Fitting an Antibody Fv to the Sulfurtransferase TusD

The surface our binder covers on TusD, a sulfurtransferase from Sodalis glossinidius, centres on a largely hydrophobic helix. A loop at its end offers backbone groups and an aspartate, and neighbouring strands extend the patch to one side.

The target sequence is: MSLDYCLMVTGPAYGNQRASSALQFARALLECGHRLGTVFFYQDGVHNANRLSAPAGDEVDLVRAWHELAQQHQVALHVCAAAALRRGVTDALQASLLKRSGENLQPGFELSGLGSLVQAALGCDRFIQF

The starting antibody Fv is: VH: QVQLVESGGGVVRPGRSLRLSCAASGFTISDYFMNWVRQAPGKGLEWVAYIVPGTGKKYYRDSVKGRFTISRDDSKNTLYLQMNSLRTEDTAVYYCARTDVSDDSNTPPIWGMDVWGLGTTVTVSS VL: DIVMTQSPLSLSVTPGEPASISCRSSQSLYGVLLPYALDWYLQKPGHSPQLLIYLVSNRFSGVPDRFSGSGSGTEYTLKISRVEAEDVGVYYCMQGLDRPFTFGQGTKLEIK

Folding the sequences together gives this model.
């Protein structure tokens, strides 16, 4: 039976294993024939969307890996706007409105609000937090 | 201006079918979670089902799953509840209700059933 | 299924006096991204339900400020600071955290 999943990621791209575990889970569920509609990045998870991240040579580039997953499987990558801006992750529009000197949101990610999370969670079969 | 009106209730024998309708005006039903909620005579409220905005994915309480089908016709802006294999315990007033979870980026969503219809009565008896 | 338990089930109040209705959930409704999905509804005699409070403490549009909601975890309270005749009806709490969505049994409020 194919199920619709939504994931929430609260762990940063580096420093612990929560985001990498979420990515592995996302790949596994897709290989098992399930669907993944949305991954929502909240709290420190917003750092997964920071294209200025520079992983060590022996580390997976999680920011790029999330982008590639979204392109391959048409997964929506939503980043909590309030959490992102508070942590220095922004798109061009918000950087301009806040008079910041640049933007660093990885292509394929979109700033969004809690309404998008609620709609995704209520519209899927499995909602899983990392 | 925003309004929901249910119809299609009636008296039927057990094992029969009934189709409820809920006509919406003042908003587009495919933009909202649309719910059915029922209330047996002298009893409390019981959530029955909802249909997801956009995708139209459907979710039911276990006691009606396989017997009831929620659906919507976007061209008529109308929500439906097809009720098959009716049982006496399905006797209730049936309400349709809207849940607004839309996000306009500056206001938290209203996470509740903010618009209710007037209800339509279904009686299942021998 | 999350069970919602209300107390009292019936309440008789002198006009102008406060009222308090409790709602307990069988598991915590706390969610980091899904704020406490706990709503309060009023069903006046002969009418359909109407939303009073959403997400524990937010008054819905047009709801008088004598209504307030509070709580966390498994314990929630609706308070009416000064009960008026128009407040008569049955009050329901509902959790919207997990399917199936579930209501409390209802609390009937009457005027003495």
């Amino acid at each position: 039976m194919s199920l619709d999943y939504c994931l929430m990621v609260t762990g940063p791209a580096y420093g612990n294993q929560r985001a990498s575990s979420a990515l592995q889970f996302a790949r596994a569920l897709l290989e098992c024939g399930h669907r993944l509609g949305t991954v929502f990045f909240y709290q420190d998870g917003v750092h997964n969307a920071n294209r200025l991240s520079a992983p060590a040579g022996d580390e997976v580039d999680l920011v790029r890996a999330w982008h590639e997953l979204a392109q391959q499987h048409q997964v929506a990558l939503h980043v909590c706007a309030a959490a992102a801006l508070r942590r220095g992750v922004t798109d061009a529009l918000q950087a301009s409105l806040l008079k910041r000197s640049g933007e660093n949101l990885q292509p394929g990610f979109e700033l969004s609000g809690l309404g998008s999370l609620v709609q995704a969670a209520l519209g899927c079969d499995r909602f899983i937090q990392f | 201006q925003v309004q929901l009106v249910e119809s299609g209730g009636g008296v039927v024998r057990p094992g029969r079918s009934l189709r409820l309708s809920c006509a919406a005006s003042g908003f587009t039903i495919s933009d909202y979670f649309m719910n059915w909620v029922r209330q047996a005579p002298g009893k409390g409220l019981e959530w029955v089902a909802y249909i997801v905005p956009g995708t139209g994915k459907k979710y039911y309480r276990d006691s009606v799953k396989g017997r009831f089908t929620i659906s919507r016709d976007d061209s008529k802006n109308t929500l439906y509840l097809q009720m098959n294999s009716l049982r006496t315990e399905d006797t209730a007033v049936y309400y349709c209700a809207r849940t607004d979870v839309s996000d306009d980026s500056n206001t938290p969503p209203i996470w509740g059933m903010d618009v209710w219809g007037l209800g339509t009565t279904v009686t299942v008896s021998s | 299924d999350i069970v919602m338990t209300q107390s009292p089930l019936s309440l008789s109040v002198t006009p102008g006096e406060p009222a308090s209705i409790s709602c307990r959930s069988s598991q915590s409704l706390y969610g980091v991204l899904l704020p406490y999905a706990l709503d309060w509804y009023l069903q006046k005699p002969g009418h359909s339900p109407q939303l009073l409070i959403y997400l524990v403490s937010n008054r819905f549009s047009g709801v008088p400020d004598r209504f307030s909601g509070s709580g966390s975890g498994t314990e929630y309270t609706l308070k009416i600071s000064r009960v008026e005749a128009e407040d008569v009806g049955v009050y329901y709490c509902m959790q919207g955290l997990d399917r199936p969505f579930t209501f409390g049994q209802g609390t009937k409020l009457e005027i003495k």

All structures and outcomes here are a model's predictions, unverified by experiment. Numbering runs sequentially along each chain, without an antibody numbering scheme. Binder residues carry VH or VL; all others belong to the target.

At the start, Leu122 on the helix is surrounded by VH Phe33, VH Tyr50, VH Trp111 and VL Phe101. VH Tyr50, VH Tyr59 and VL Arg99 hydrogen-bond to the backbone between Leu122 and Asp125, while CDR-L1 reaches toward the strands. Each candidate is built on the baseline, the best design so far, and compared with it.

Were the binder to carry VH p.Asp103His, how would it fare? Likely on par with the baseline, which stays. The CDR-H3 aspartate hydrogen-bonds to the backbone of Gly113 and Gly115, whereas histidine finds no lasting partner. New contacts elsewhere, including a hydrogen bond from VH Ser102 to Gln119, may compensate.

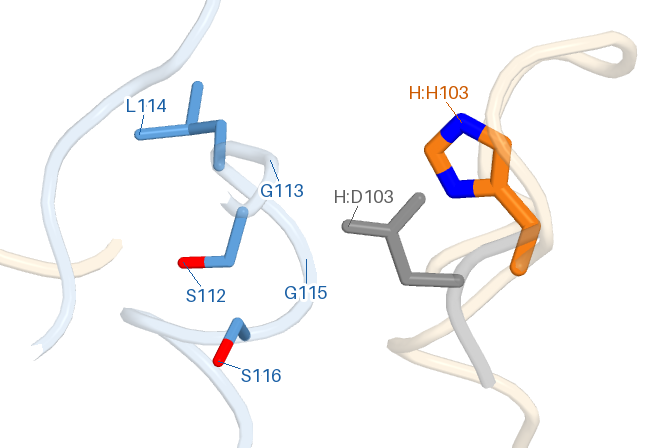
VH p.Asp103His beside target Ser112 to Ser116, with the old side chain gray, the new one orange and target residues blue. Each close-up shows one of several predicted models, with close polar atoms joined by dashes; the text counts only contacts that most of the models share.

Is it correct to say that VH p.Pro53Tyr outperforms the baseline? No, it is predicted to bind less well and is dropped. This CDR-H2 proline rests against Gln119, and tyrosine keeps that contact while adding a hydrogen bond. However, VH Val101 leaves Val118, and the loop may miss proline's rigidity.

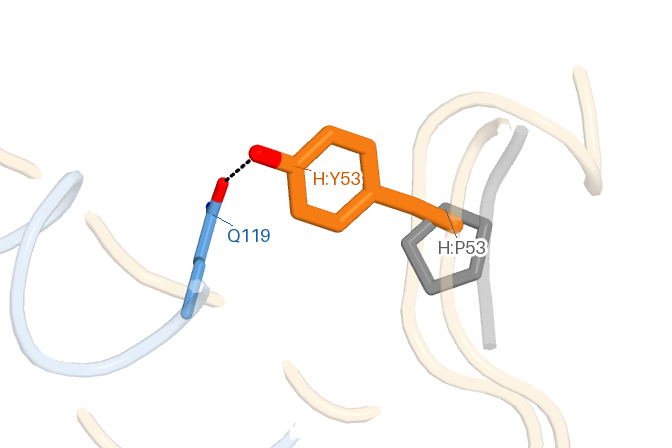
VH p.Pro53Tyr beside target Gln119.

Would VH p.Phe33Thr, VL p.Leu33Trp and VL p.Phe101Leu together tighten or loosen the grip? Loosen it, the model predicts, so the baseline stands. The CDR-H1 threonine keeps Leu122 but loses Gln119, and the CDR-L3 leucine lets go of Leu122. In CDR-L1, tryptophan trades Met8 and Tyr42 for Val118, Ala121 and Phe127. Thinner aromatic cover around Leu122 is a plausible cause, though no substitution is isolated.

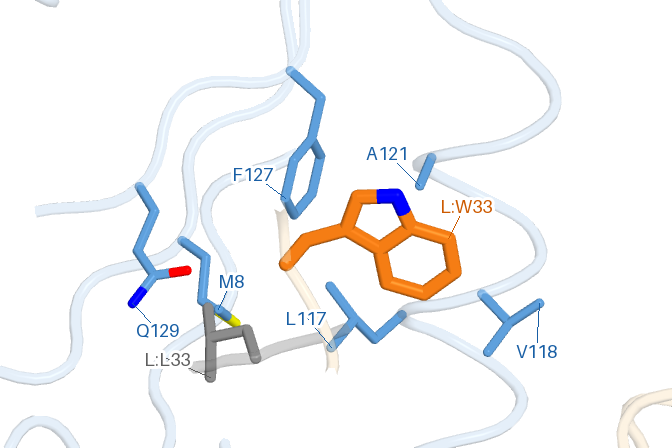
VL p.Leu33Trp near target Met8, Leu117, Val118, Ala121 and Phe127, with the old binder overlaid on the new pose.

What do VH p.Phe33His, VH p.Asp103Arg and VL p.Phe101Arg do to binding? They greatly weaken predicted binding and are discarded. The model cannot place this candidate reliably, so its contacts are unknown. Both phenylalanines lie against Leu122 in the baseline, and polar replacements probably suit it poorly. A long arginine may also fit badly where aspartate meets Gly113 and Gly115.

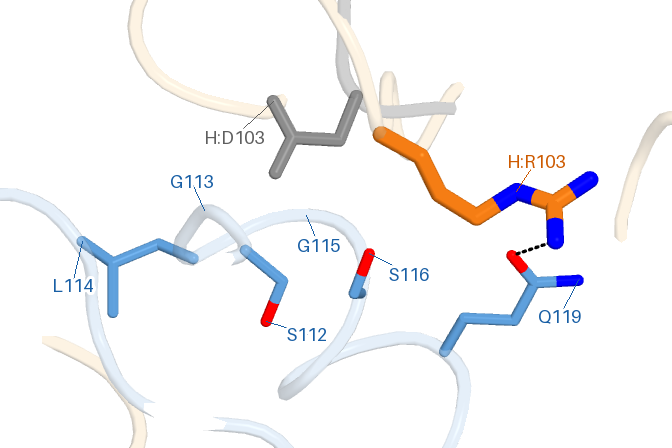
VH p.Asp103Arg with target Ser112 to Ser116 and Gln119.

How would a binder carrying VH p.Tyr50Met, VH p.Lys57Tyr and VL p.Gly96Trp fare? Far worse, by prediction, and the baseline stays. No trustworthy arrangement emerges, so we reason from what is removed: the CDR-H2 hydrogen bond to the Leu122 backbone and the salt bridges to Asp4 and Asp125. Tryptophan may also crowd the spot where the CDR-L3 glycine just brushes Leu122.

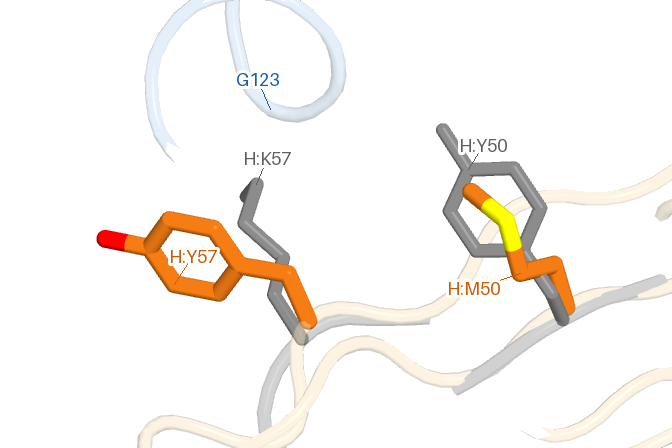
VH p.Lys57Tyr and VH p.Tyr50Met near target Gly123, with the old binder overlaid on the new pose.

Can we say that VH p.Trp111Gln outperforms the baseline? Yes, it is predicted to bind better and becomes the new baseline. The CDR-H3 tryptophan lies against Val118 and Leu122, while glutamine makes no stable contact. Meanwhile VH Ser102 gains a backbone-to-backbone hydrogen bond with Gly115, and VH Tyr59 bonds to the Gly123 backbone. Perhaps removing the bulky ring lets the loops settle more comfortably.

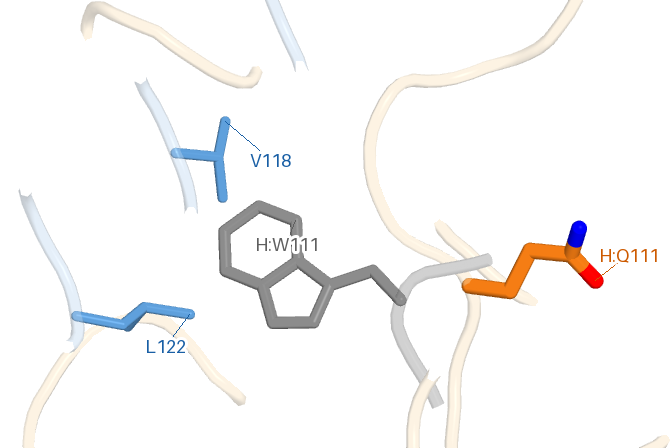
VH p.Trp111Gln beside target Val118 and Leu122.

Would VH p.Tyr59Leu, VH p.Val101Leu and VH p.Ser102Leu tighten or loosen the hold? The predicted hold loosens greatly, and none is kept. Leucine lacks the hydroxyl of VH Tyr59, and the CDR-H2 hydrogen bonds to Gly123, Cys124 and Asp125 disappear. In CDR-H3, VH Leu101 touches more of the helix, but VH Leu102 loses the backbone bond to Gly115. The lost polar contacts probably outweigh the added packing.

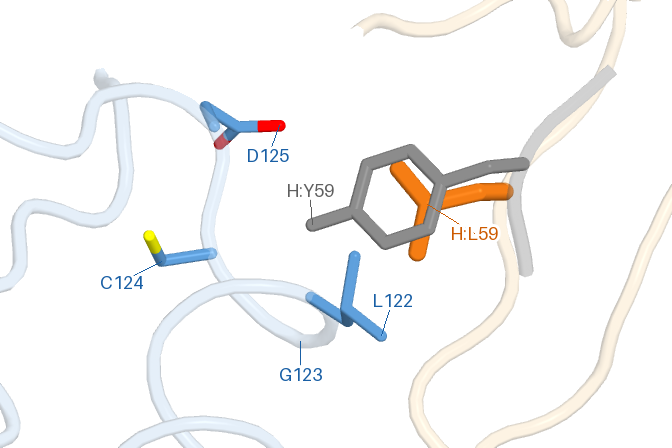
VH p.Tyr59Leu beside target Leu122 to Asp125.

What does VH p.Ser105Leu do to binding? It weakens it in the model, leaving the baseline unchanged. The CDR-H3 serine has no regular partner, and leucine reaches Ala81 and Ser112. Yet VH Ser102 and VH Asp103 lose their hydrogen bonds to Gly115, suggesting that the new contact comes at a cost to the rest of the loop.

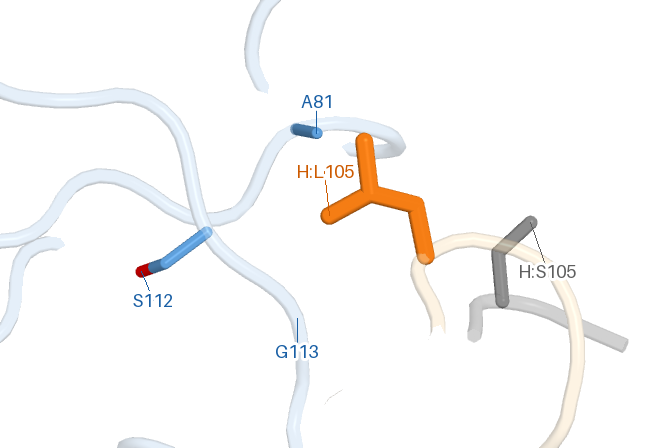
VH p.Ser105Leu near target Ala81, Ser112 and Gly113, with the old binder overlaid on the new pose.

Were the binder to carry VL p.Pro35Glu, how would it compare? Likely about level, so the baseline holds. Neither side chain at this CDR-L1 position engages the target consistently. Shifts elsewhere appear to balance, with VH Val101 regaining Val118 as VH Ser102 loses its bond to Gly115.

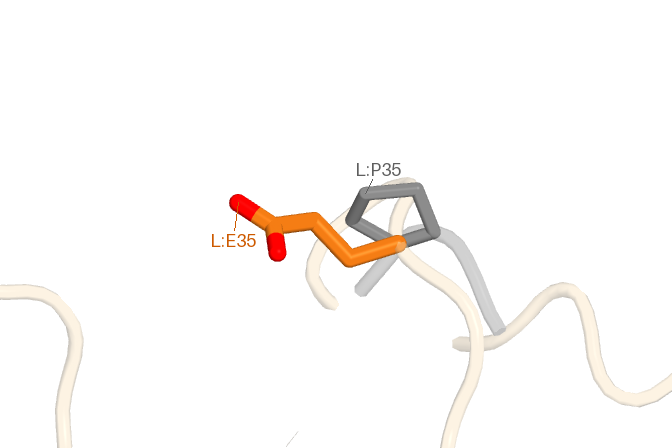
VL p.Pro35Glu, with no target residue close enough to draw.

Is it correct that VH p.Lys57Asn outperforms the baseline? No, predicted binding is on par, and it is not adopted. Asparagine exchanges the salt bridges to Asp4 and Asp125 for a hydrogen bond to the Gly123 backbone. It also removes a positive charge near Arg35, which may offset the loss. VH Tyr59 releases Asp125 without evident penalty.

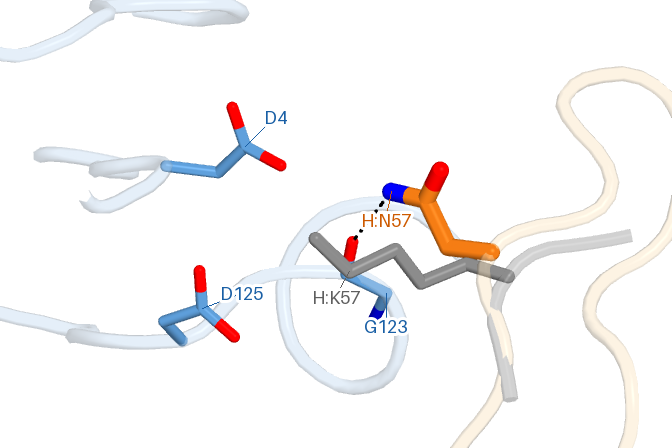
VH p.Lys57Asn with target Asp4, Gly123 and Asp125.

Would VH p.Tyr50Asn, VL p.Leu33Phe and VL p.Arg99Met tighten or loosen the grip? They are expected to loosen it severely and are set aside. The modelled complex is too uncertain to read. In the baseline, VH Tyr50 and VL Arg99 bond to the backbone at the helix end, and VL Leu33 nestles among Met8, Leu117, Val118 and Phe127. Asparagine may be too short, and methionine's side chain cannot donate hydrogen bonds, but we cannot apportion blame.

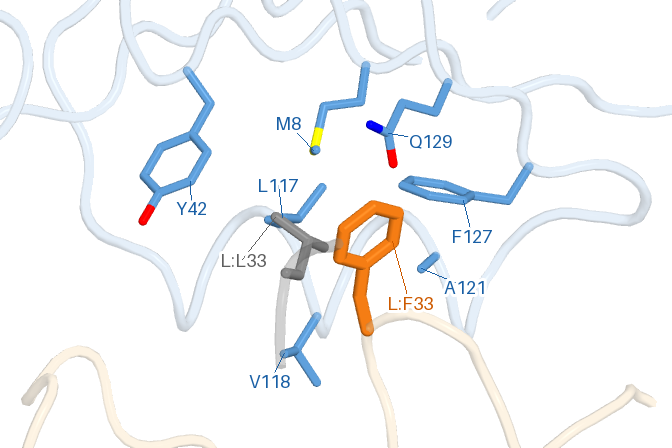
VL p.Leu33Phe with target Met8, Tyr42, Leu117, Val118 and Phe127.

What does VL p.Arg99Lys do to binding? It weakens computed binding, so arginine stays in CDR-L3. Both side chains bond to the backbone of Leu122 and Cys124. VH Tyr59 loses Asp125, but that also happens harmlessly with VH p.Lys57Asn, so the contacts do not explain the result. Arginine's broad, flat guanidinium group may simply fit the helix end better.

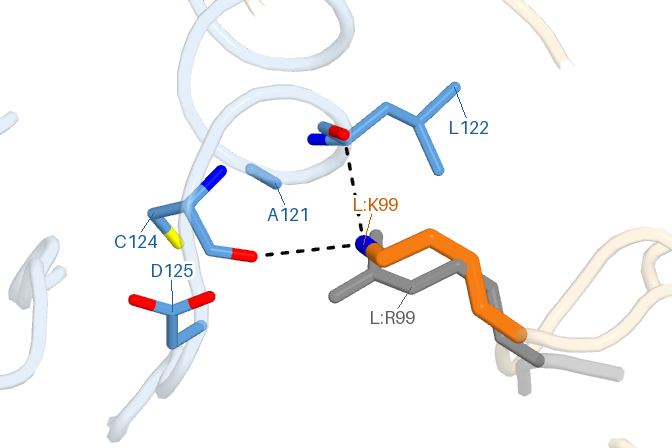
VL p.Arg99Lys beside target Ala121, Leu122, Cys124 and Asp125.

How would the binder fare with VH p.Lys57Gln? Probably much like the baseline, which remains. Glutamine gives up the salt bridges and rests against Gly123, while VH Tyr59 again releases Asp125. Together with the asparagine result, this suggests that a positive charge earns little on this patch of mixed charges.

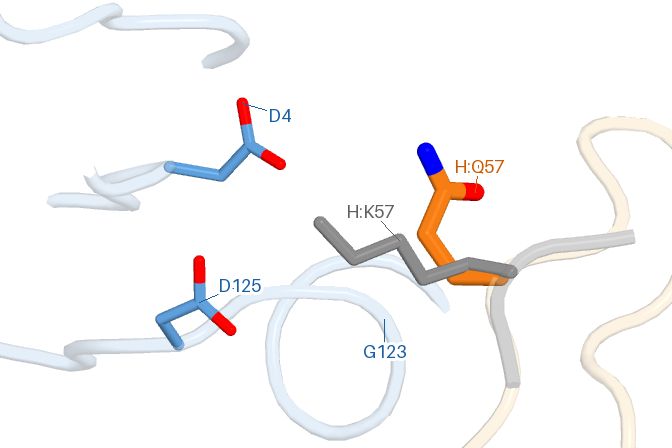
VH p.Lys57Gln with target Asp4, Gly123 and Asp125.

Is it fair to say that VH p.Ser105Leu, VH p.Asn106Phe and VL p.Leu34Tyr together outperform the baseline? Yes, by a slight predicted margin, and all are carried forward. Previously disengaged CDR-H3 positions now meet the target, VH Leu105 at Ala81 and Ser112, and VH Phe106 at Ala81, Ala82 and Leu85. In CDR-L1, VL Tyr34 keeps Val118 and adds Leu114. Since the leucine alone does worse, the benefit presumably depends on one or both companions, perhaps through wider hydrophobic cover.

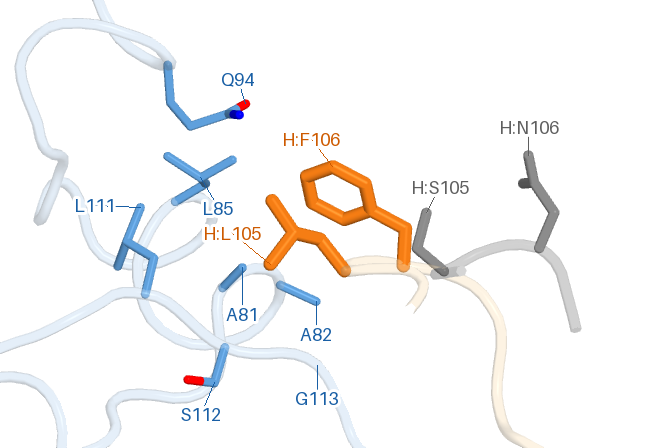
VH p.Ser105Leu and VH p.Asn106Phe near target Ala81, Ala82, Leu85 and Ser112, with the old binder overlaid on the new pose.

On this baseline, would VL p.Pro35Glu tighten or loosen the grip? It tightens the modelled grip slightly and joins the baseline. The position still has no lasting target contact, but its neighbours shift: VL Val32 trades Met8 and Gln129 for Leu117 and Ala121, and VL Tyr34 gains Tyr42. Given the earlier neutral result, replacing proline may help only in this altered setting.

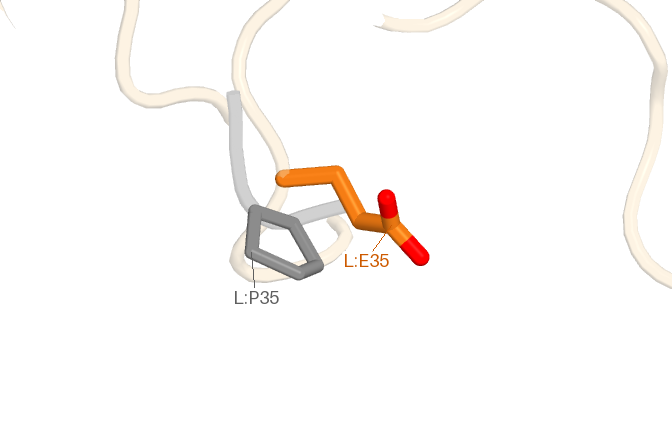
VL p.Pro35Glu, without any target residue near enough to show.

What do VH p.Asp103Thr, VH p.Asp104Thr and VL p.Val32Ile do to binding? Nothing notable is predicted, and the baseline stands. VH Thr103 loses the aspartate's hydrogen bond to Ser116, while VH position 104 only grazes the target either way. The isoleucine keeps Leu117 and Phe127 and swaps Ala121 for Val118, apparently a similar hydrophobic fit.

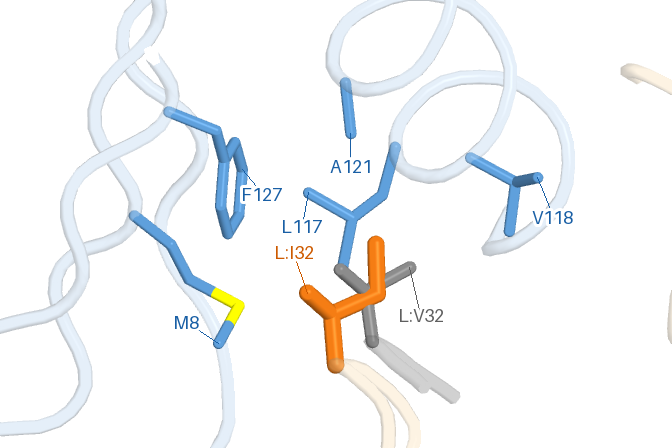
VL p.Val32Ile among target Met8, Leu117, Val118, Ala121 and Phe127.

Were the binder to carry VH p.Tyr32Ser, VH p.Thr99Leu and VH p.Ile110Thr, how would it fare? Likely better, and this candidate becomes the baseline. None of these CDR-H1 and CDR-H3 positions holds the target beforehand, and afterward only VH Leu99 skims Leu122. Direct contacts therefore explain little. The effect may come through loop shape, as VH Val101 gains Gly115 and Val118, and VH Asp103 settles against Gly115.

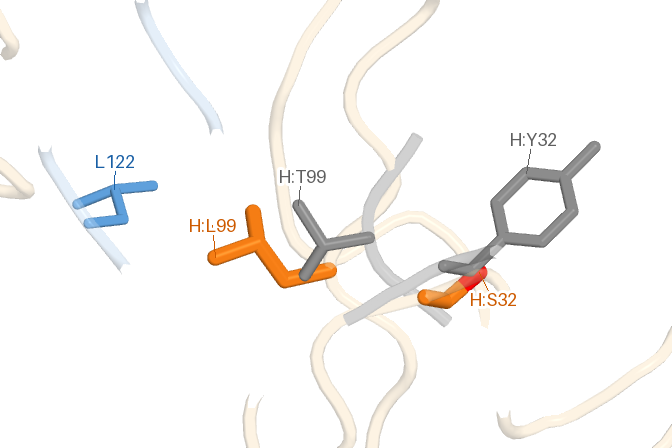
VH p.Thr99Leu and VH p.Tyr32Ser with target Leu122.

Is it correct to say that VH p.Tyr59Leu, VH p.Phe106Met and VL p.Tyr34His outperform the baseline? No, they are predicted to underperform and are dropped. Leucine again forfeits the hydrogen bonds to Cys124 and Asp125. Methionine keeps Ala81, Ala82 and Leu85 but loses Gln94, and histidine bonds to Gln43 in place of Gln129. Losing VH Tyr59 is a reasonable suspect, though it is never tested alone.

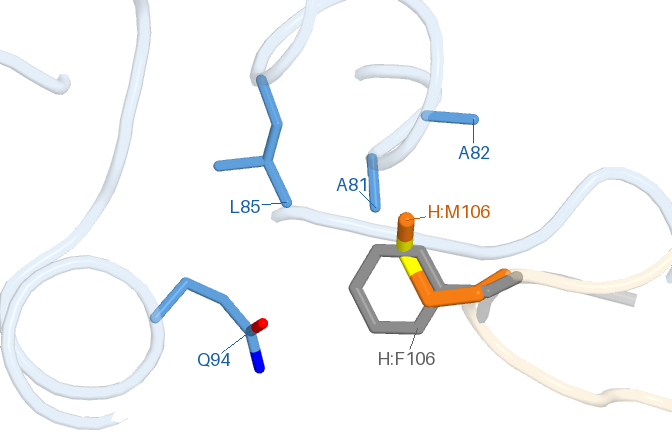
VH p.Phe106Met beside target Ala81, Ala82, Leu85 and Gln94.

The best design overall carries p.Tyr32Ser, p.Thr99Leu, p.Ser105Leu, p.Asn106Phe, p.Ile110Thr and p.Trp111Gln in VH, with p.Leu34Tyr and p.Pro35Glu in VL. It is predicted to bind far better than the start, and its interface is modelled with confidence.

Its sequence is: VH: QVQLVESGGGVVRPGRSLRLSCAASGFTISDSFMNWVRQAPGKGLEWVAYIVPGTGKKYYRDSVKGRFTISRDDSKNTLYLQMNSLRTEDTAVYYCARLDVSDDLFTPPTQGMDVWGLGTTVTVSS VL: DIVMTQSPLSLSVTPGEPASISCRSSQSLYGVLYEYALDWYLQKPGHSPQLLIYLVSNRFSGVPDRFSGSGSGTEYTLKISRVEAEDVGVYYCMQGLDRPFTFGQGTKLEIK

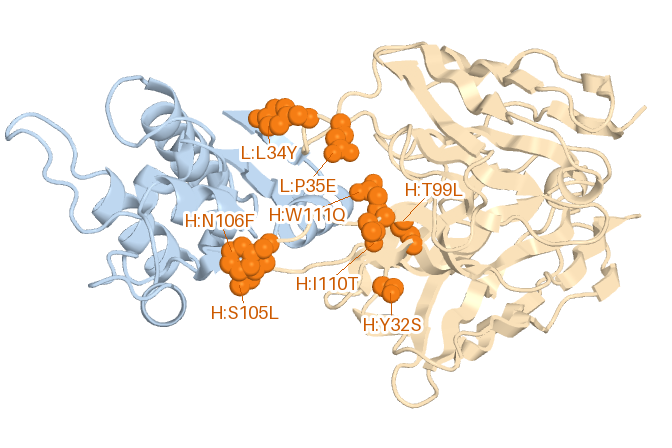
The whole final complex, with the target pale blue, the binder pale orange and side chains that differ from the start as orange spheres.

What, then, does this target want? The predictions favor aromatic cover for Leu122 from VH Phe33 and VL Phe101, with long hydrogen-bond donors, VH Tyr50, VH Tyr59 and VL Arg99, holding the backbone at the helix end. Of these, only the arginine is tested alone, and even lysine falls short. Along the helix, the favored design sets aliphatic VH Val101, VL Val32 and VL Leu33 against Val118. It widens the footprint with hydrophobic VH Leu105 and VH Phe106 around Ala81, and with VL Tyr34 at Tyr42 and Gln129.

The predictions also prefer glutamine to bulky tryptophan at VH position 111, tolerate neutral amides at VH position 57, and reward some substitutions at loop positions that scarcely meet the target. They argue against tyrosine in place of VH Pro53, against introducing VH Leu105 alone, and above all against combinations that put polar side chains in place of the phenylalanines on Leu122 or strip away the donors at the helix end.